# Mutating a nanobody against a NUDIX domain-containing protein

The target is a NUDIX domain-containing protein from Flavobacteriales.

Target sequence: MKELNSFNVRVYAICENQGKILTVYEYHNEELYCKFPGGGLEFGEGVLDCLHREFMEELNVKIEITGHLYTQEDYLESIFDGGQILIIYYTARILDPENLMVNTEDINRLEWTDLNENPFKFLTDKIALQKLREKYFKSLDFIL

Starting nanobody, numbered sequentially along the chain: EVQLVESGGGLVQAGGSLRLSCVASGITFSSIAMAWYRQPPGNERDWVATIAFEYTKYADSVKGRFTVSRDNAKNTLYLQMNSLEPEDTATYYCWDHRNKIWGQGTLVTVSS

Folding the sequences together gives this model.
Amino acid sequence: MKELNSFNVRVYAICENQGKILTVYEYHNEELYCKFPGGGLEFGEGVLDCLHREFMEELNVKIEITGHLYTQEDYLESIFDGGQILIIYYTARILDPENLMVNTEDINRLEWTDLNENPFKFLTDKIALQKLREKYFKSLDFIL
Amino acid sequence: EVQLVESGGGLVQAGGSLRLSCVASGITFSSIAMAWYRQPPGNERDWVATIAFEYTKYADSVKGRFTVSRDNAKNTLYLQMNSLEPEDTATYYCWDHRNKIWGQGTLVTVSS
């Protein structure tokens, strides 16, 4: 197989419910990393198709994608193959939460993480969390 | 079971300052959004200030005079009130937006 000198597009969705967000834990280089659910875009599918596929494959759930949140703006290079990484974050709602489960050996566990916490190690995930927090604050209704 | 308890109210002359506290019990200070409201005598409860994460927002009537803050280690929400006016006279309430819980209130009376 040829070494790809190409773009790697990754798509993630943030599912917020009552002040908690859905997070997954994956191993990378013997360390456990907290990430949002999602994965790599494949040929022949759109970015929203990718999210639907990844949530079913990884977590056994259907989702409703509720909006775009953040597209990574800075250059990001893969240290493994020299390709460029583009990351896109959406917001989504789980339609069948009774079916939610780890459905792949790539995921160690899932958690509903309090929105006040920041367990992420990757800068792009930290930025996405900040964007979600800002959106959450702006959506608060102060009139009783 | 969750309770919010306000303190720091009292009688103060116009131009003076007070600092209100709201201590949360029965929960960690993991509440995402908290707010101060006030109810002037004979009137409805009005929004004063909100804090969530690092963000704050204020009603126009208190902007520049009041500061909302919190101390997660002490499970405490604060309202620093400066340059108080007689129109600030009210019972001040702490509100937890996630749990939909009010405190019991603390009375602030500003005399002319």

All structures and binding changes here are predictions from a computational model, not measurements.

## Step 1: Tyr55Phe + His97Tyr

The sequence containing Tyr55Phe + His97Tyr is predicted to bind more tightly than the starting nanobody. In the binder's CDR2 loop, Phe55 lies against target Arg133, Glu134 and Phe137 just as tyrosine did, suggesting that the hydroxyl is dispensable. In CDR3, Tyr97 keeps histidine's contact with target Leu140 and adds a hydrogen bond to the backbone of target Asp141.

That bond may help, but neither mutation is tested alone. Both carry forward.

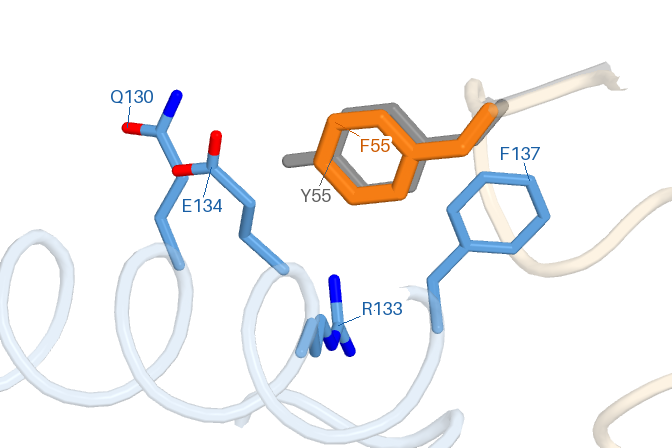
Tyr55Phe, with the old side chain in gray, the new one in orange, and target Arg133, Glu134 and Phe137 in blue. These views use one predicted model apiece and draw its polar contacts as dashes; some don't hold up in repeat predictions, and the text doesn't count them.

## Step 2: Phe55Met + Arg98Gln

Compared with the best design so far, Phe55Met + Arg98Gln is predicted to enhance affinity. Flexible, nonpolar Met55 covers the same three residues of the target helix, so this contact does not seem to require a ring.

In CDR3, Arg98 formed a salt bridge with target Asp114 but also pressed against target Lys20, another positive charge. Neutral Gln98 only grazes target Gln18, Gly19 and Tyr136. Relief from repulsion may offset the lost salt bridge. Both mutations are kept.

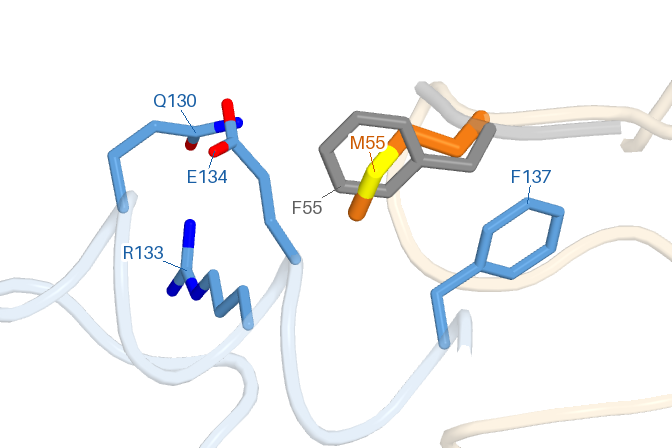
Phe55Met beside target Arg133, Glu134 and Phe137.

## Step 3: Phe53Asn + Trp95Gly

For the Phe53Asn + Trp95Gly variant, the computed strength of binding shrinks sharply. Phe53 in CDR2 was nestled against target Leu115, Asn116, Arg133 and Tyr136, while Trp95 in CDR3 had no consistent target contact.

The variant cannot be placed reliably on the target, so its contacts are unknown. Small, polar asparagine probably replaces the ring's packing poorly, and glycine could loosen the base of CDR3. Neither is retained.

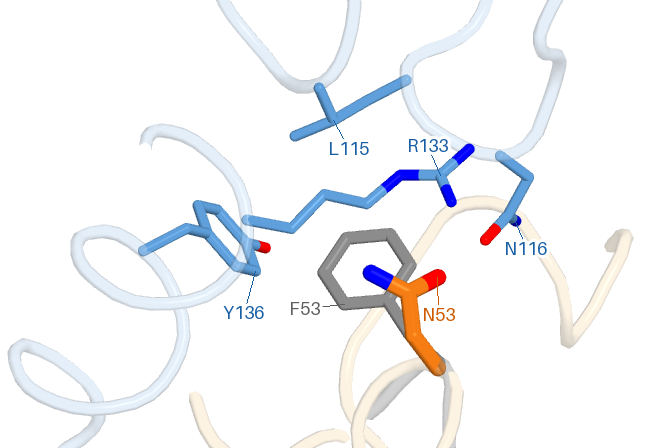
Phe53Asn overlaid on the earlier design's pose, with target Leu115, Asn116, Arg133 and Tyr136.

## Step 4: Phe53Arg + Thr56Ser

For modelled binding, Phe53Arg + Thr56Ser is highly detrimental, and no dependable bound arrangement emerges. Arginine would bring a positive charge into the phenyl ring's site beside target Arg133, a plausible source of repulsion. Thr56, also in CDR2, only brushed target Phe137, though losing its methyl group could affect the loop. The best design so far stands.

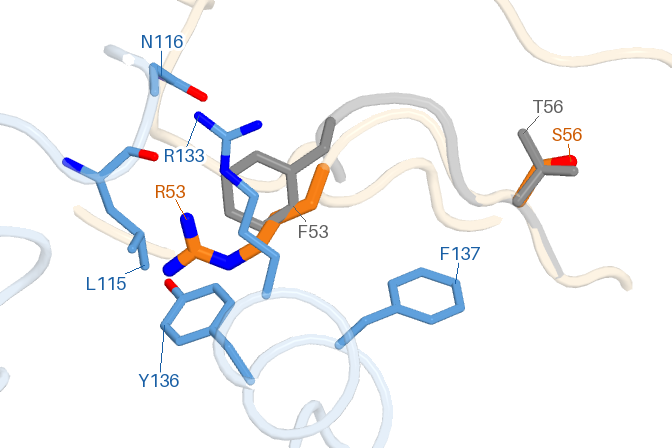
Phe53Arg + Thr56Ser overlaid on the earlier design's pose, with target Leu115, Arg133, Tyr136 and Phe137.

## Step 5: Met55Arg + Trp95Leu

The sequence containing Met55Arg + Trp95Leu is expected to bind far more loosely, and its position on the target is uncertain. Binder Met55 rested on target Arg133, Glu134 and Phe137. An arginine might pair with the glutamate, but it would also approach a like charge. Replacing Trp95 could separately disturb the nanobody's own packing. The pair is dropped.

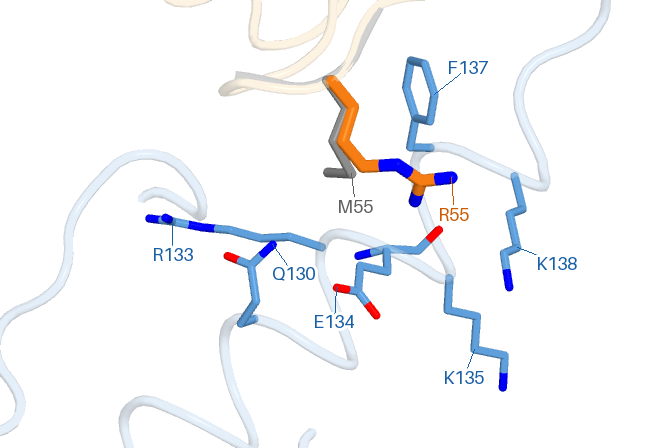
Met55Arg superimposed on the earlier design's pose, near target Arg133, Glu134, Phe137 and Lys138.

## Step 6: Ile51Met + Phe53Ile

Ile51Met + Phe53Ile is predicted to reduce affinity greatly relative to the best design so far, leaving no trustworthy complex to inspect. Isoleucine keeps binder position 53 hydrophobic, but its branched shape may not substitute for a flat ring against target Leu115 and Tyr136. Ile51 in CDR2 made no lasting target contact, so any effect there is probably indirect. Both mutations are discarded.

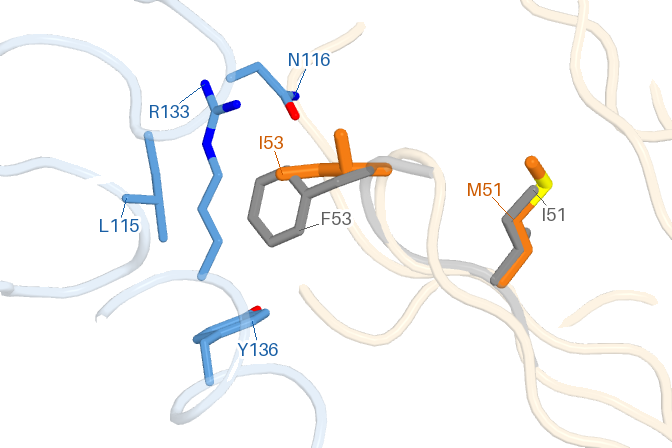
Ile51Met + Phe53Ile superimposed on the earlier design's pose, with target Leu115, Asn116, Arg133 and Tyr136.

## Step 7: Ile32Pro + Gln98Leu

For the Ile32Pro + Gln98Leu variant, the predicted strength of binding grows. In CDR1, Ile32 touched target Leu115, Asn116 and Tyr136, whereas Pro32 sits against target Gly19 and Tyr136. Binder Leu98 settles onto target Gln18, which glutamine only skimmed.

Proline may stiffen its loop in a useful shape, and leucine may pack better at this spot. The gain comes even though binder Tyr97 loses its hydrogen bond to target Asp141. Both mutations carry forward.

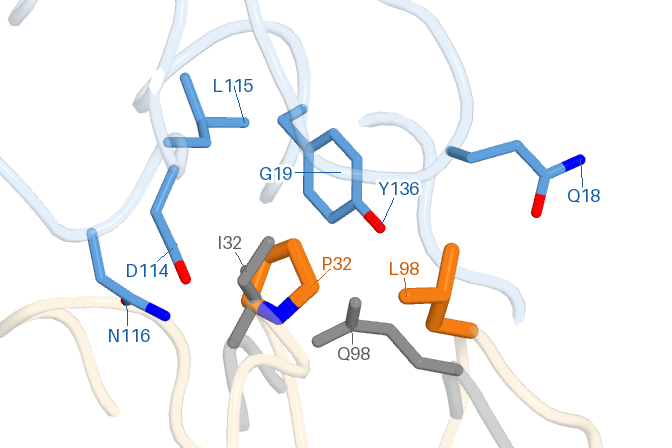
Ile32Pro + Gln98Leu among target Gln18, Gly19, Leu115, Asn116 and Tyr136.

## Step 8: Phe53Trp + Lys57Thr

For computed binding, Phe53Trp + Lys57Thr is detrimental. Binder Trp53 still meets target Leu115, Arg133 and Tyr136, and now hydrogen-bonds to target Asn116. In CDR2, Thr57 keeps lysine's contact with target Phe142 and adds target Phe137.

These contacts look favorable and do not explain the decline. Binder Pro32 does lose touch with target Gly19, so the larger ring may shift the neighboring loop. Neither mutation is kept.

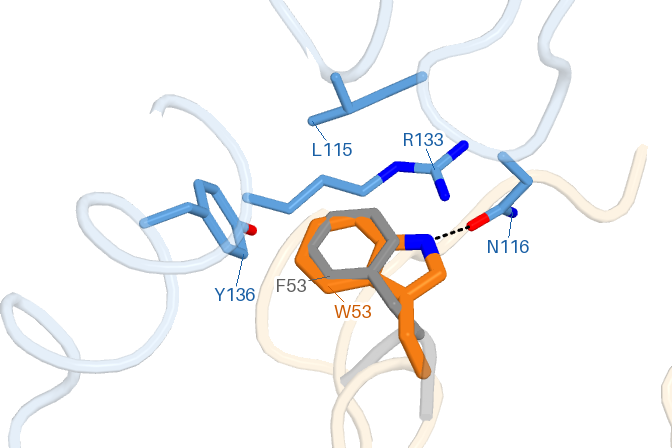
Phe53Trp beside target Leu115, Asn116, Arg133 and Tyr136.

## Step 9: Phe53Tyr + Leu98Thr

The sequence containing Phe53Tyr + Leu98Thr is predicted to bind much more loosely. Binder Tyr53 retains all four of phenylalanine's partners, but the shorter Thr98 leaves target Gln18 and hardly reaches target Tyr136. In CDR1, Ser30 trades its backbone hydrogen bond to target Asn116 for a hydrogen bond to target Asp114, and binder Ala33 gains contact with target Tyr136.

The cost could lie in leucine's lost packing, in accommodating tyrosine's hydroxyl, or in both. The pair is set aside.

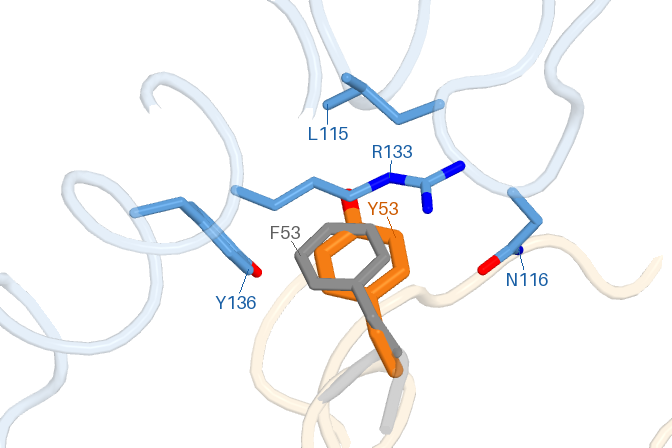
Phe53Tyr with target Leu115, Asn116, Arg133 and Tyr136.

## Step 10: Phe53Tyr + Leu98Glu

Compared with the best design so far, Phe53Tyr + Leu98Glu is expected to reduce affinity severely. Both binder positions keep their target partners. Elsewhere, binder Ala33 again meets target Tyr136, and binder Trp95 loses a contact with target Leu144 that it has in the best design so far.

Packing a charged glutamate against target Gln18 may cost favorable interactions with water, although the recurring Tyr53 is also suspect. Neither is adopted.

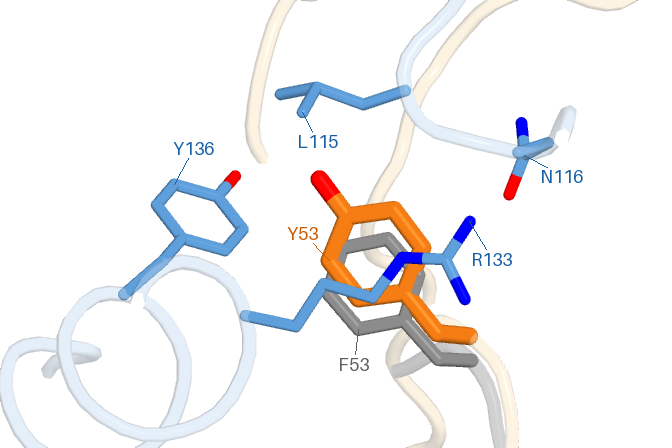
Phe53Tyr facing target Leu115, Asn116, Arg133 and Tyr136.

## Step 11: Ser30Asn + Leu98Lys

For the Ser30Asn + Leu98Lys variant, modelled binding strength falls steeply. The backbone hydrogen bond between binder Ser30 and target Asn116 disappears, and Asn30 makes only glancing contact with target Lys20, Asp114 and Asn116. Binder Lys98 still lies against target Gln18, but it returns a positive charge to the neighborhood of target Lys20. Either change could be costly, and both are dropped.

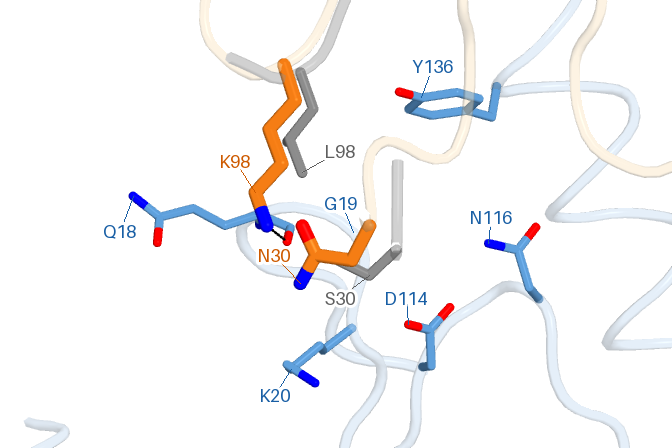
Ser30Asn + Leu98Lys near target Gln18, Lys20, Asp114 and Asn116.

## Step 12: Met55Val + Tyr97Asn

For predicted binding, Met55Val + Tyr97Asn is strongly detrimental, and the model finds no convincing placement. Both binder side chains become shorter. Valine may not span target Arg133, Glu134 and Phe137 as methionine did, while asparagine offers target Leu140 much less nonpolar surface than tyrosine. The best design so far is unchanged.

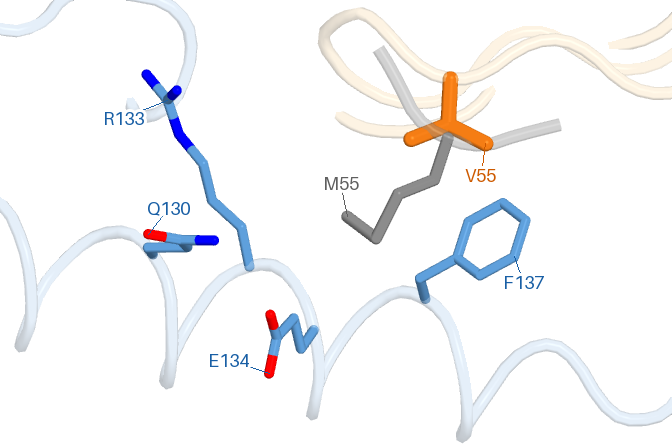
Met55Val beside target Arg133, Glu134 and Phe137.

## Step 13: Ser30Gly + Phe53Tyr

The sequence containing Ser30Gly + Phe53Tyr is computed to bind far more weakly. Binder Gly30 only brushes target Asn116, without serine's backbone hydrogen bond. Tyr53 keeps the ring's usual partners, and binder Ala33 once more gains target Tyr136.

Losses spread across the interface: binder Pro32 leaves target Gly19, binder Trp95 leaves target Leu144, and framework Tyr37 loses its hydrogen bond to the backbone of target Phe142. A more flexible CDR1 or the added hydroxyl may alter how the nanobody sits. Neither mutation carries forward.

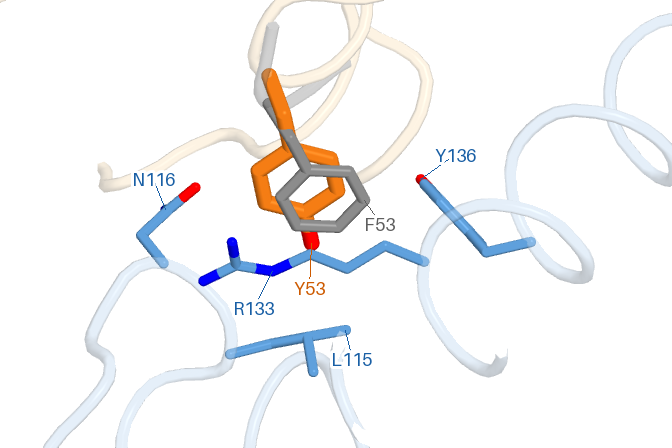
Phe53Tyr among target Leu115, Asn116, Arg133 and Tyr136.

## Step 14: Pro32Asn + Thr56Ile

Pro32Asn + Thr56Ile is predicted to leave affinity far below that of the best design so far. Binder Pro32 fitted against target Gly19 and Tyr136, but Asn32 finds no stable partner. Binder Ile56, like threonine, scarcely touches target Phe137, although binder Lys57 now rests on that ring. Losing proline's packing and rigidity is a plausible explanation. The pair is discarded.

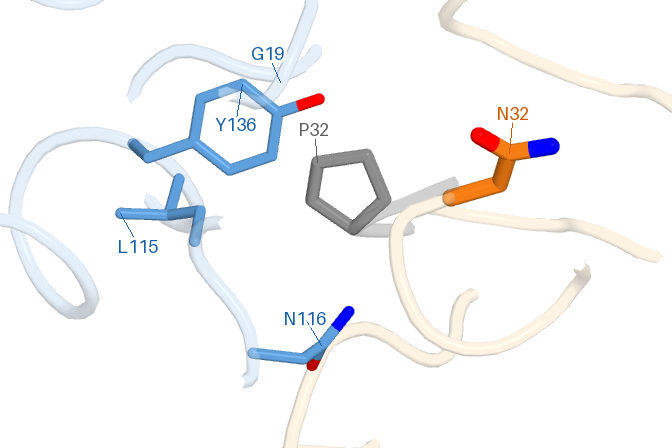
Pro32Asn with target Gly19, Leu115, Asn116 and Tyr136.

## Step 15: Met55Asn + Tyr97Trp

For the Met55Asn + Tyr97Trp variant, the expected strength of binding shrinks greatly. Binder Asn55 keeps target Phe137 but loses target Arg133 and Glu134. Binder Trp97 extends beyond tyrosine's partner, target Leu140, to target Asp141, Phe142 and Leu144. This wider coverage may fail to repay the lost helix packing, or the bulky ring may itself fit poorly. Neither mutation is kept.

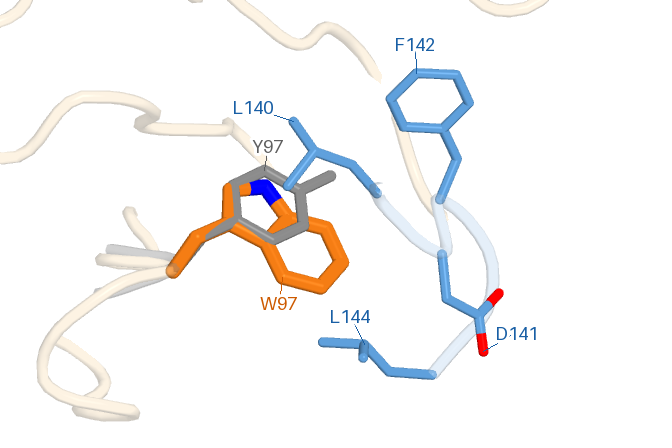
Tyr97Trp beside target Leu140, Asp141, Phe142 and Leu144.

## The final design

The best design overall comes from step 7 and is predicted to bind far more tightly than the starting nanobody. Its net changes are Ile32Pro + Tyr55Met + His97Tyr + Arg98Leu.

Final sequence: EVQLVESGGGLVQAGGSLRLSCVASGITFSSPAMAWYRQPPGNERDWVATIAFEMTKYADSVKGRFTVSRDNAKNTLYLQMNSLEPEDTATYYCWDYLNKIWGQGTLVTVSS

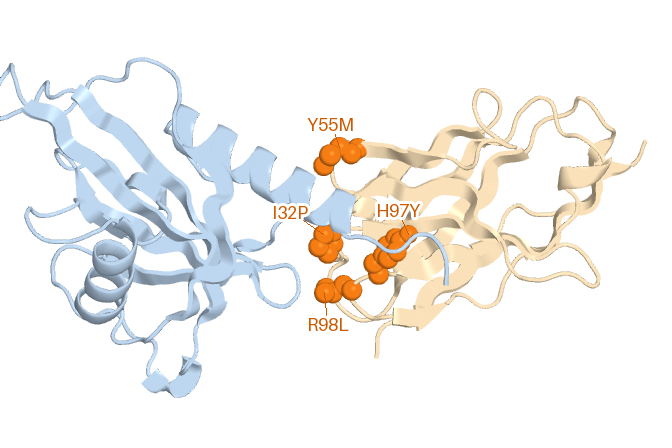
The whole final complex, with the target in pale blue, the binder in pale orange, and side chains that differ from the start as orange spheres.

## What this target wants from a binder

The predictions favor nonpolar side chains of the right shape against the target helix that carries Arg133, Glu134, Tyr136 and Phe137. Binder Phe53 bridges this helix and target Leu115 and Asn116, and every variant replacing it fares worse, even with another aromatic ring. At binder position 55, a long, uncharged side chain such as methionine is favored, while variants with arginine, valine or asparagine fall far behind.

Near target Gln18 and Gly19, the predictions favor compact Pro32 and hydrophobic Leu98 on the binder, with its Ser30 and Ser31 making backbone hydrogen bonds to target Asn116.

The target's hydrophobic tail is held largely by aromatic residues. Binder Ala33 and Tyr97 cover target Leu140, binder Trp47, Thr50 and Lys57 meet target Phe142, and binder Tyr37, Trp95 and Trp102 surround target Leu144. Tyr37 also hydrogen-bonds to the tail's backbone.

On the binder, the predictions argue against charge at positions 53, 55 and 98, against shrinking the aromatics at 95 and 97, and against replacing Ser30 or Pro32. Because the mutations all come in pairs, each of these preferences is an inference, and extra contacts alone do not ensure better predicted binding.